The target was a KaiB domain-containing protein from Hymenobacteraceae.

Target sequence: MHVFQLYINGHSPNSIEAVDTLLKICRENLNGNYQLDIIDIQKEPDKAEEAGIIAIPTLIRIAPTPVNRIIGALNVRSRVLAGLGIPSMHK

Starting minibinder sequence: SKEEILNKFGVEVIRAVLEALKERGYDDIDDFTFVQTESETGWTLKALDEDGNVAATLVNVEWDKDDTEEELEEKLDEAYEKLLEMLRQ

Predicted complex (target, then binder):
């Protein structure tokens, strides 16, 4: 089971694209076996500060370990897949 | 705690990378993707190219699970200084 947190700025076009990209990847590769929490830093700035978020968007994979973070341009499918370590497991 | 030490290190590293990009005329991170990975004994930061391949490894530091907090901090300080040297090029 994959557990994600995606930190966004809800007014940013790049944040909107990151959400769309991540949702497509999860549906296509994880077959519903994931949990995604989307945190808007304008609504929940304390959560972003506690998580050490200094660039938006940032995606954190909490599970499976090791914990990783994908920072910056998250609207490019190949980069997000590589950062998450998701190979083409479904053919 | 080791967790607090690593969290502070990670923030400092990302801040340094962002500042280096700004000095090179990139005011926005939107063109770059970085992957930070933390395990029980290692911490890495990599930059990806357009195809999702690793274009550069910016930080790669490893330690022993039995290291003290002081020993961990020393290894992280060395890694941070190596990063700064790399970013100045």
């Amino acid at each position: 089971m994959h557990v994600f947190q995606l930190y966004i700025n809800g007014h940013s076009p790049n944040s909107i694209e990151a959400v769309d990209t991540l949702l497509k990847i999860c549906r296509e590769n994880l077959n519903g076996n994931y949990q995604l929490d989307i945190i808007d830093i304008q609504k929940e700035p304390d959560k972003a500060e506690e998580a050490g978020i200094i660039a938006i968007p940032t995606l954190i994979r909490i599970a499976p370990t090791p914990v990783n973070r994908i920072i910056g341009a998250l609207n490019v499918r190949s980069r997000v897949l590589a950062g998450l370590g998701i190979p083409s497991m479904h053919k | 705690s080791k967790e607090e030490i690593l969290n502070k290190f990670g923030v400092e590293v990302i801040r340094a990378v962002l500042e280096a990009l700004k000095e090179r005329g990139y005011d926005d991170i939107d063109d770059f993707t970085f992957v930070q990975t933390e395990s029980e004994t290692g911490w890495t930061l990599k930059a990806l190219d357009e195809d999702g391949n690793v274009a550069a490894t910016l930080v790669n530091v490893e330690w022993d699970k039995d290291d003290t907090e002081e020993e961990l901090e020393e290894k992280l300080d060395e890694a941070y200084e190596k990063l700064l040297e790399m970013l100045r090029q």

All structures and effects reported here came from computed predictions of the interface, not from measurement.

Trial 1 made L18K+V35N in the starting design, and predicted affinity was much lower. L18, in the binder's first helix, had rested against target I54, whereas the lysine hydrogen-bonded to that residue's backbone. On the first strand, N35 kept the valine's contact with target G83 and added a hydrogen bond to target N68. The new bonds probably did not repay the cost of putting polar groups where nonpolar ones had packed.

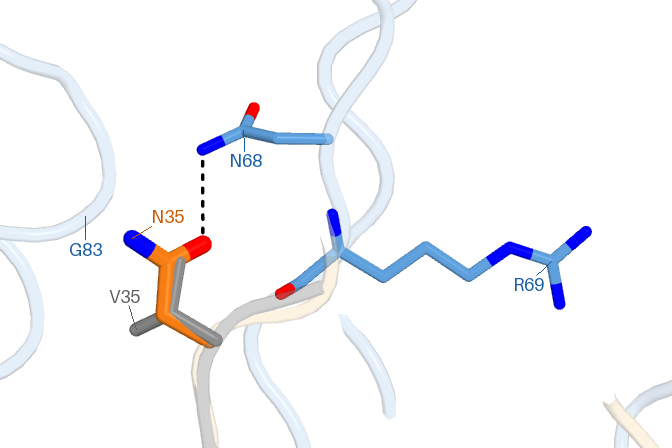
V35N is shown with the old side chain in gray, the new one in orange, and target N68, R69 and G83 in blue. Here and below, any dashes link polar atoms that lie close in one sampled model; some don't hold up in repeat predictions, and the text doesn't count them.

Trial 2, L18S+E38D, was expected to reduce affinity relative to the starting design. The small serine gave up the leucine's contact with target I54. On the first strand, D38 kept the main-chain hydrogen bond to target V67. Lost nonpolar packing was the more visible explanation, although the shorter acid may also have contributed.

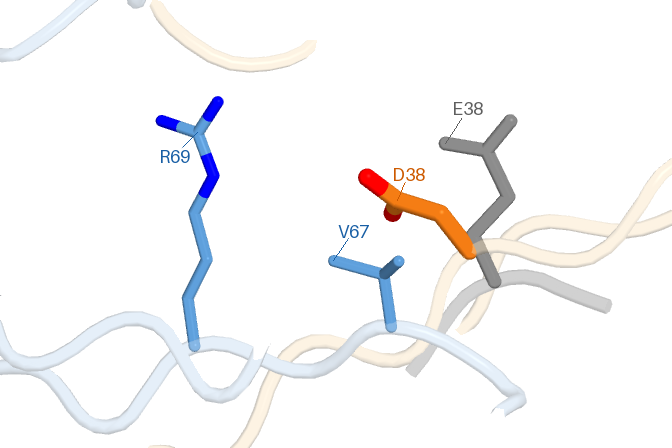
E38D is shown beside target V67 and R69.

With N7R+I29L in trial 3, predicted affinity was higher. N7, in the first helix, had made no lasting contact, while the longer arginine just reached target E50, A51 and G52. In the loop before the first strand, L29 still lay against target G72 and gained a main-chain hydrogen bond with target A73. Moving the side-chain branch away from the backbone may have let the loop settle closer, but neither edit was tested alone. Both were carried forward in the running best.

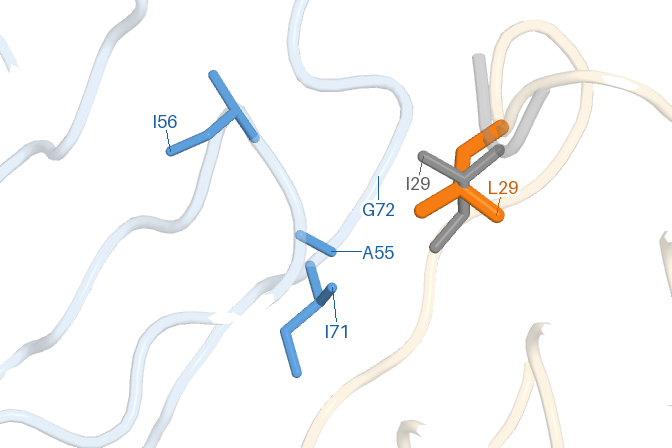
I29L is shown among target A55, I56, I71 and G72.

Trial 4 added L18I+K75F, a pair expected to enhance affinity. By now binder L18 only grazed target I54 and A55, and isoleucine did the same. Position 75, in the binder's second helix, had no stable target contact as either lysine or phenylalanine. The contacts at these positions did not explain the gain. The running best became N7R+L18I+I29L+K75F.

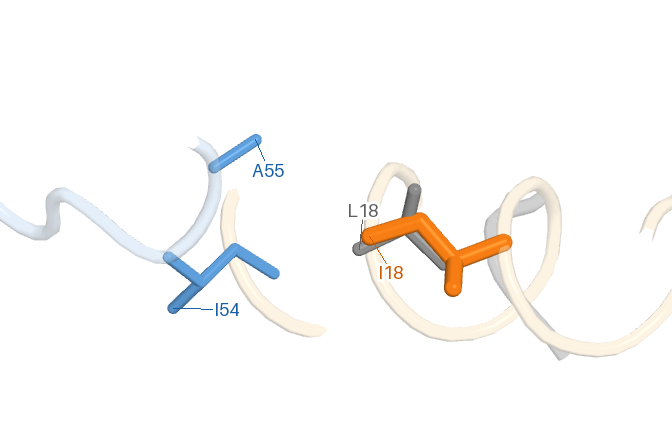
L18I appears next to target I54 and A55.

In trial 5, V35Y+T37W left predicted affinity far below that of the running best. Both edits lay on the first strand. Y35 touched target N68 as well as G83, while W37 exchanged the threonine's contact with target P66 for one with N68. Binder R7 also gained a hydrogen bond to the backbone of target E50. Two large rings converging on target N68 may have crowded the paired strands.

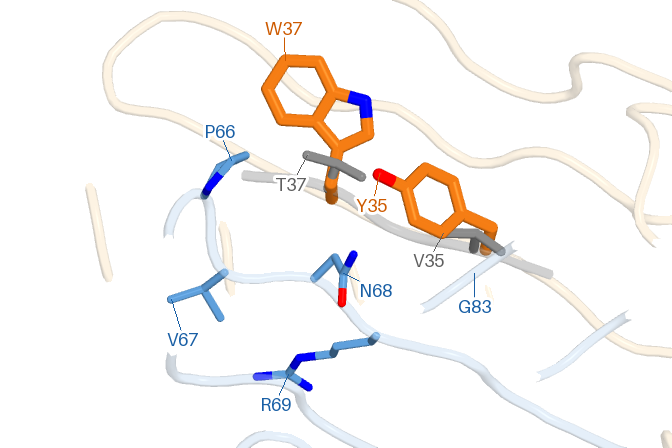
V35Y+T37W is shown with target P66, V67, N68, R69 and G83.

Trial 6, T33W+E38P, was expected to reduce affinity sharply. On the first strand, W33 lay against target G72, A73 and R79 and kept a hydrogen bond to the A73 backbone, but lost the threonine's bond to R79. Proline, which has no amide hydrogen, lost the main-chain pairing with target V67. Binder F32 no longer bonded to target A73, and binder E50 replaced L48 against target R79. Together these changes suggested a strand loosened at both ends.

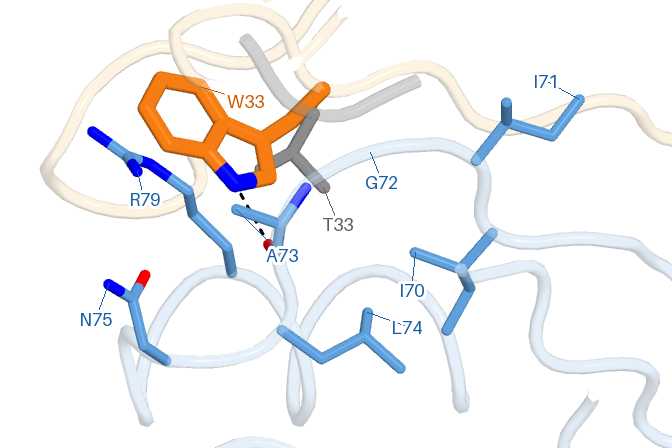
T33W is shown with the target segment from I70 to N75 and with R79.

Trial 7 introduced I14M+F34L, and predicted affinity was lower. M14, in the first helix, kept the contacts with target I54 and I71, and L34, on the first strand, kept the backbone pairing with I71. Elsewhere, binder T33 gained a hydrogen bond to the backbone of target G72, but binder R7, L29 and D30 lost their respective contacts with target G52, G72 and N14. Reshaping these hydrophobic side chains may have altered how the surrounding surface sat.

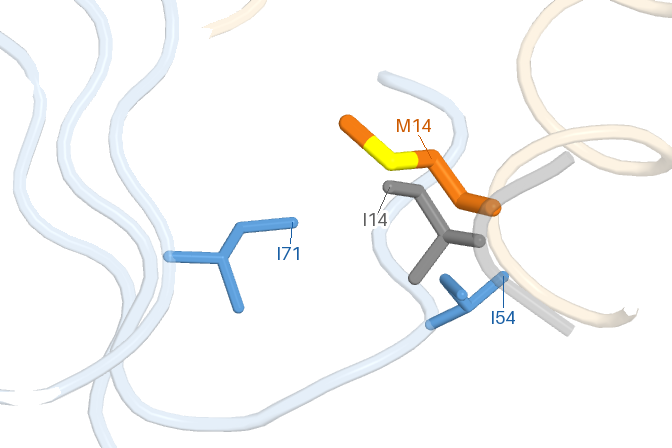
I14M appears alongside target I54 and I71.

The edits in trial 8, D30T+E50L, were expected to reduce affinity. Each removed a hydrogen bond from a binder loop. D30 had bonded to target N14, whereas threonine only brushed N14 and A73. Binder E50 had made a backbone hydrogen bond to target S78, whereas leucine only skimmed V76, S78 and R79. Since that bond used the binder's main chain, the glutamate probably helped indirectly, perhaps by holding the loop near the positive charge of target R79.

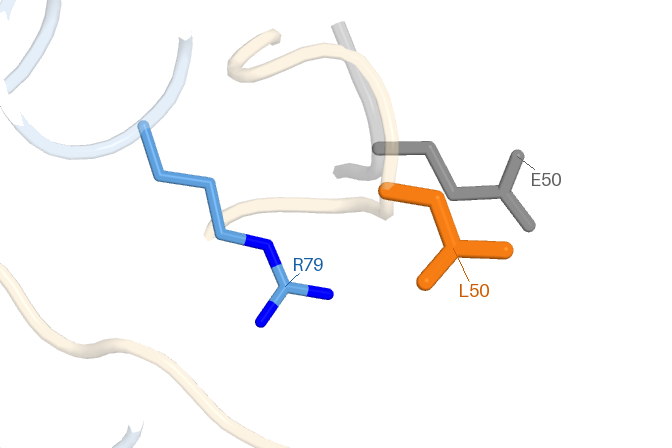
The binder edit E50L is shown near target R79.

For R7E+F34H in trial 9, predicted affinity was much lower. In the running best, R7 lay against target A51 and G52, but glutamate made only glancing contact there and may have been repelled by target E49 and E50. H34 preserved the backbone bond to target I71, though with a smaller, more polar ring. Binder T37 gained contact with target N68, while binder Q36 lost its packing against target R69 and binder E50 its bond to target S78.

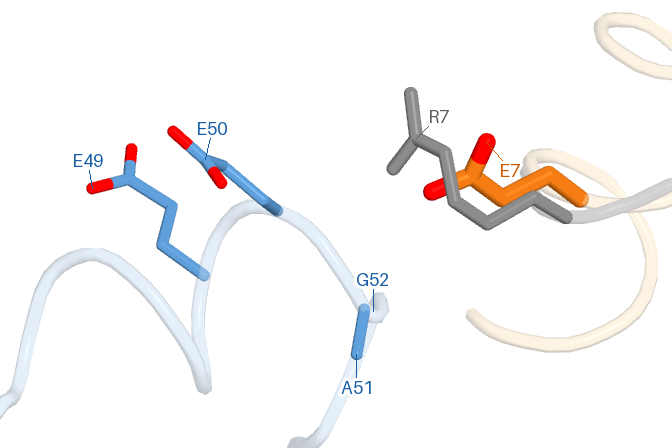
R7E is shown with target E49, E50, A51 and G52.

Trial 10 combined F34L+E50S and was expected to reduce affinity greatly. L34 still paired with target I71, but S50 lost the backbone bond to target S78. Binder R7 also came away from target G52, and binder D30 from target N14. Both of those losses had accompanied F34L in trial 7, which suggested that the phenylalanine helped position other parts of the binding surface.

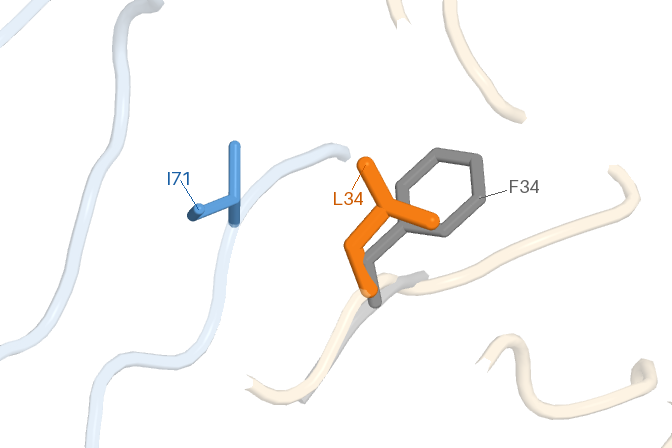
F34L is shown beside target I71.

Trial 11, Q36E+T37L, gave a lower predicted affinity. On the first strand, E36 retained the glutamine's backbone bond and packing with target R69 and added a salt bridge to it. L37 reached target N68 as well as P66. Against these local gains, binder R7 lost target G52 and binder E50 lost its bond to target S78. A salt bridge must pay for stripping water from two charges, and this one may have returned too little to offset the losses.

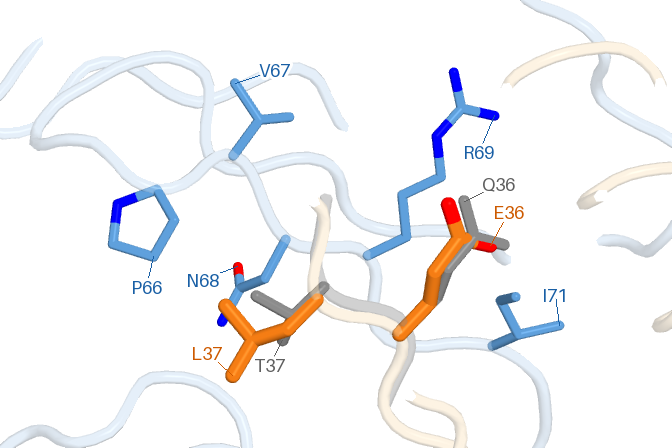
Q36E+T37L appears with target P66, V67, N68, R69 and I71.

In trial 12, F34H+V35S was expected to reduce affinity severely. F34 had paired with target I71 and V35 had covered target G83, but the variant could not be placed reliably on the target, so its contacts could not be read. Making two adjacent hydrophobic residues polar may have undermined the middle of the binding strand.

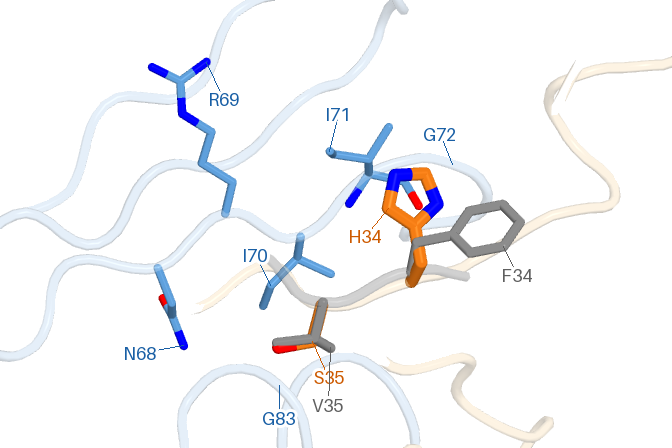
F34H+V35S is laid onto the earlier design's pose, beside target N68 to G72 and G83.

Trial 13 made F34L+Q36G, for which predicted affinity was far lower. The backbone bonds to target I71 and R69 survived, but glycine had no side chain to lay against R69 and probably made the strand more flexible. Binder R7, D30 and F32 lost their respective contacts with target G52, N14 and A73. New hydrogen bonds from binder R7 and T33 to the target backbone, and packing of binder R15 against target I54, evidently did not compensate.

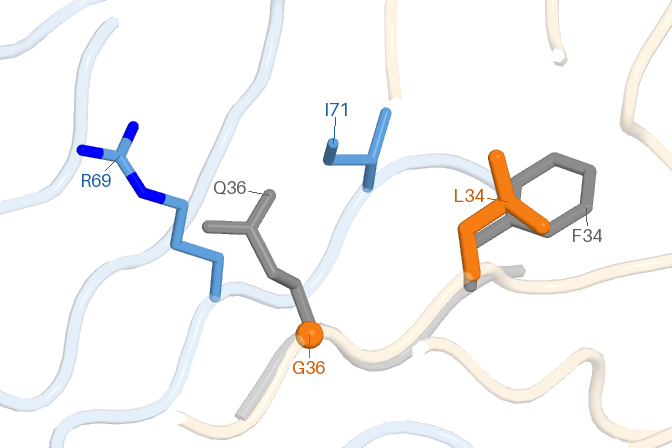
F34L+Q36G is shown with target R69 and I71.

With R15Q+E50R in trial 14, predicted affinity was lower. In the first helix, Q15 settled against target I54, which the arginine had only grazed. R50, however, lost the backbone bond to target S78, as leucine and serine had. Repulsion from target R79 was possible, but the same loss with three unlike replacements pointed more toward the missing glutamate.

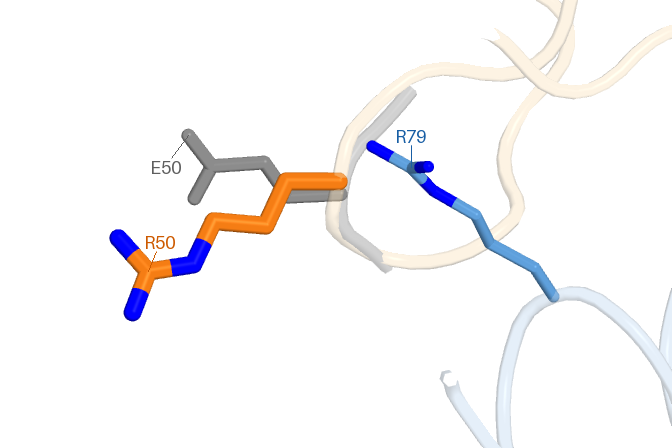
The binder edit E50R appears beside target R79.

Trial 15, I14L+L29I, was expected to reduce affinity by a large margin. L14 still touched target I54 and I71. Restoring isoleucine at binder position 29 removed the main-chain bond with target A73 and left only light contact with A55, I71 and G72. The binder shifted on the target, and its R7 and E50 lost their contacts with target G52 and S78, respectively. This agreed with trial 3 in favoring L29, though I14L could have shared responsibility.

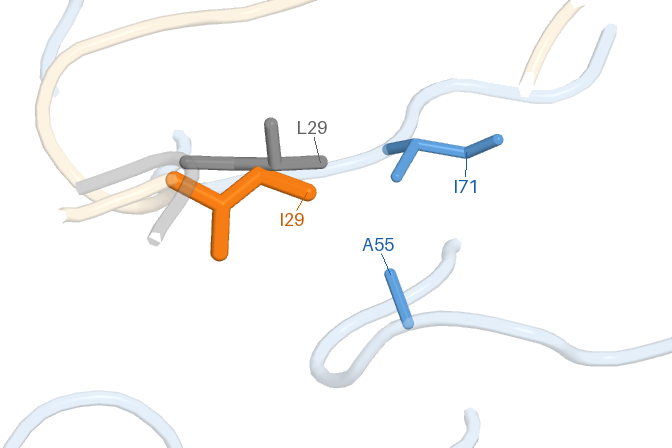
L29I is shown near target A55 and I71, with the old binder laid onto the new pose.

Trial 16 introduced I18V+E38R, and predicted affinity came out lower. The shorter valine lost even the light contact with target I54 and A55, while R38 kept the backbone bond to target V67. Binder R7 traded its packing against target G52 for a hydrogen bond to the backbone of target E49. Binder T37 gained target N68, but binder Q36 no longer lay against target R69, which the added positive charge may have displaced.

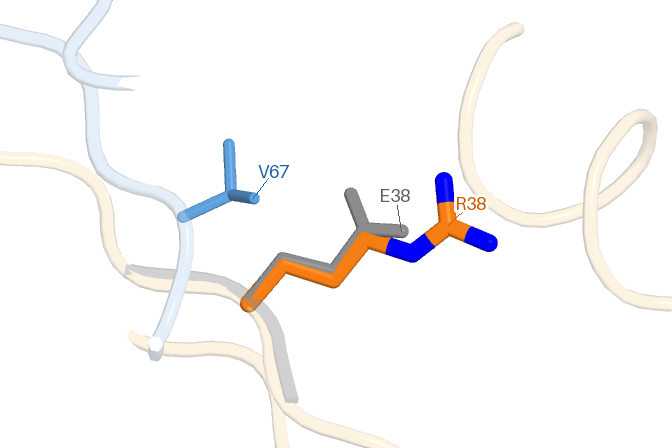
E38R is shown next to target V67.

In trial 17, R7I+F34V gave a much lower predicted affinity. I7 only brushed target E50 and G52, apparently lacking the arginine's reach. V34 kept the backbone bond to target I71 and even added packing there, yet binder L29 lost target G72 and binder D30 lost target N14. Valine generally suits strands, but it may have been too small to support the neighboring structure as phenylalanine did.

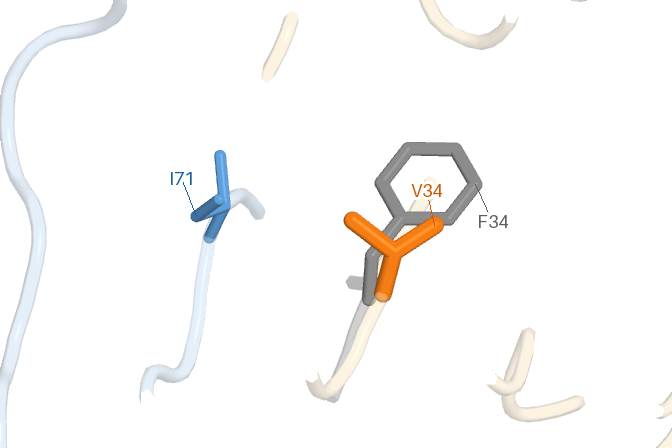
F34V appears alongside target I71.

The pair in trial 18, V35F+E38K, was expected to reduce affinity strongly. Like the earlier tyrosine, F35 touched target N68 and G83, and may have been too bulky for that space. K38 maintained the backbone bond to target V67. Binder Q36 lost its packing against target R69, as it had with R38, consistent with a positive charge being unwelcome near that arginine.

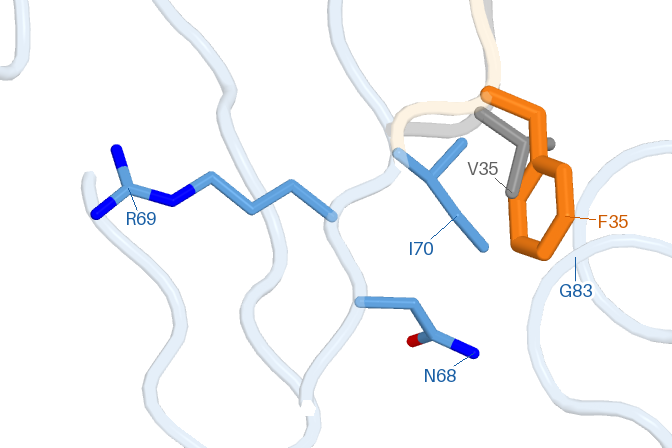
V35F is shown among target N68, R69, I70 and G83.

Trial 19 made R7H+L48F, and predicted affinity was lower. H7 retained contact with target A51 but not G52. On the binder's second strand, F48 lay against target A82, whereas leucine had lain against R79. Binder V35 gained contact with target I70, but this apparently did not make up for the packing lost at target G52 and R79.

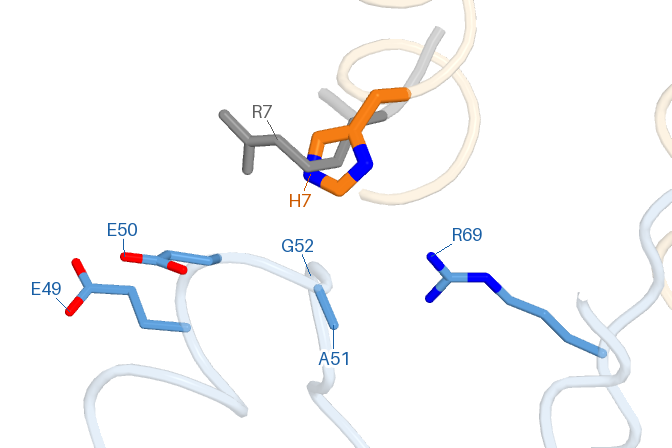
R7H is shown with target E49, E50, A51, G52 and R69.

The best design overall was the one from trial 4, carrying N7R+L18I+I29L+K75F. It had a confidently modelled interface and higher predicted affinity than the start.

Final sequence: SKEEILRKFGVEVIRAVIEALKERGYDDLDDFTFVQTESETGWTLKALDEDGNVAATLVNVEWDKDDTEEELEEFLDEAYEKLLEMLRQ

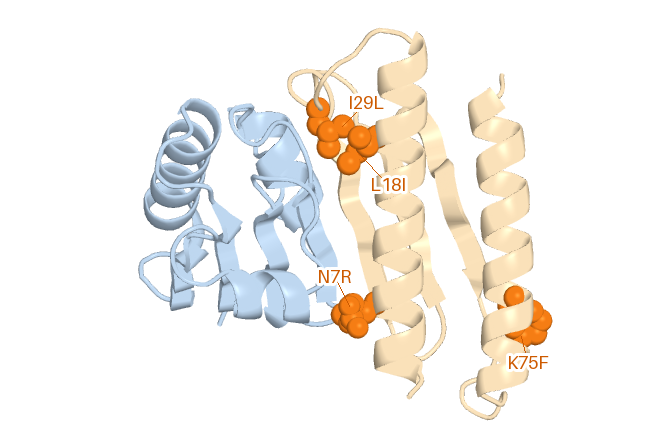
The whole final complex is shown with the target in pale blue, the binder in pale orange, and side chains that differ from the start as orange spheres.

The predictions favored a binder that paired a strand with the target's own, through main-chain bonds from binder F34, Q36 and E38 to target I71, R69 and V67, extended by binder L29 and F32 to target A73. Because edits always came in pairs, the preferences at single positions remained inferences. Along the strand, they pointed to a small hydrogen-bonding threonine at 33 for target R79, phenylalanine at 34, a compact nonpolar valine at 35 over target G83, glutamine at 36, threonine at 37 and glutamate at 38.

Around that strand, the predictions favored nonpolar V11, I14 and I18 facing target I54, a long arginine at 7 reaching target A51 and G52, and leucine at 29 against target G72. They also favored keeping binder D30 for target N14, and binder L48, D49 and E50 for target S78 and R79. Binder F75 came along with no evident interface role. They disfavored smaller or polar residues at 34, polar or aromatic ones at 35, proline or glycine in the strand, positive charge at 38, and replacement of binder E50. An added local contact was a poor guide to predicted affinity when it came with lost contacts elsewhere.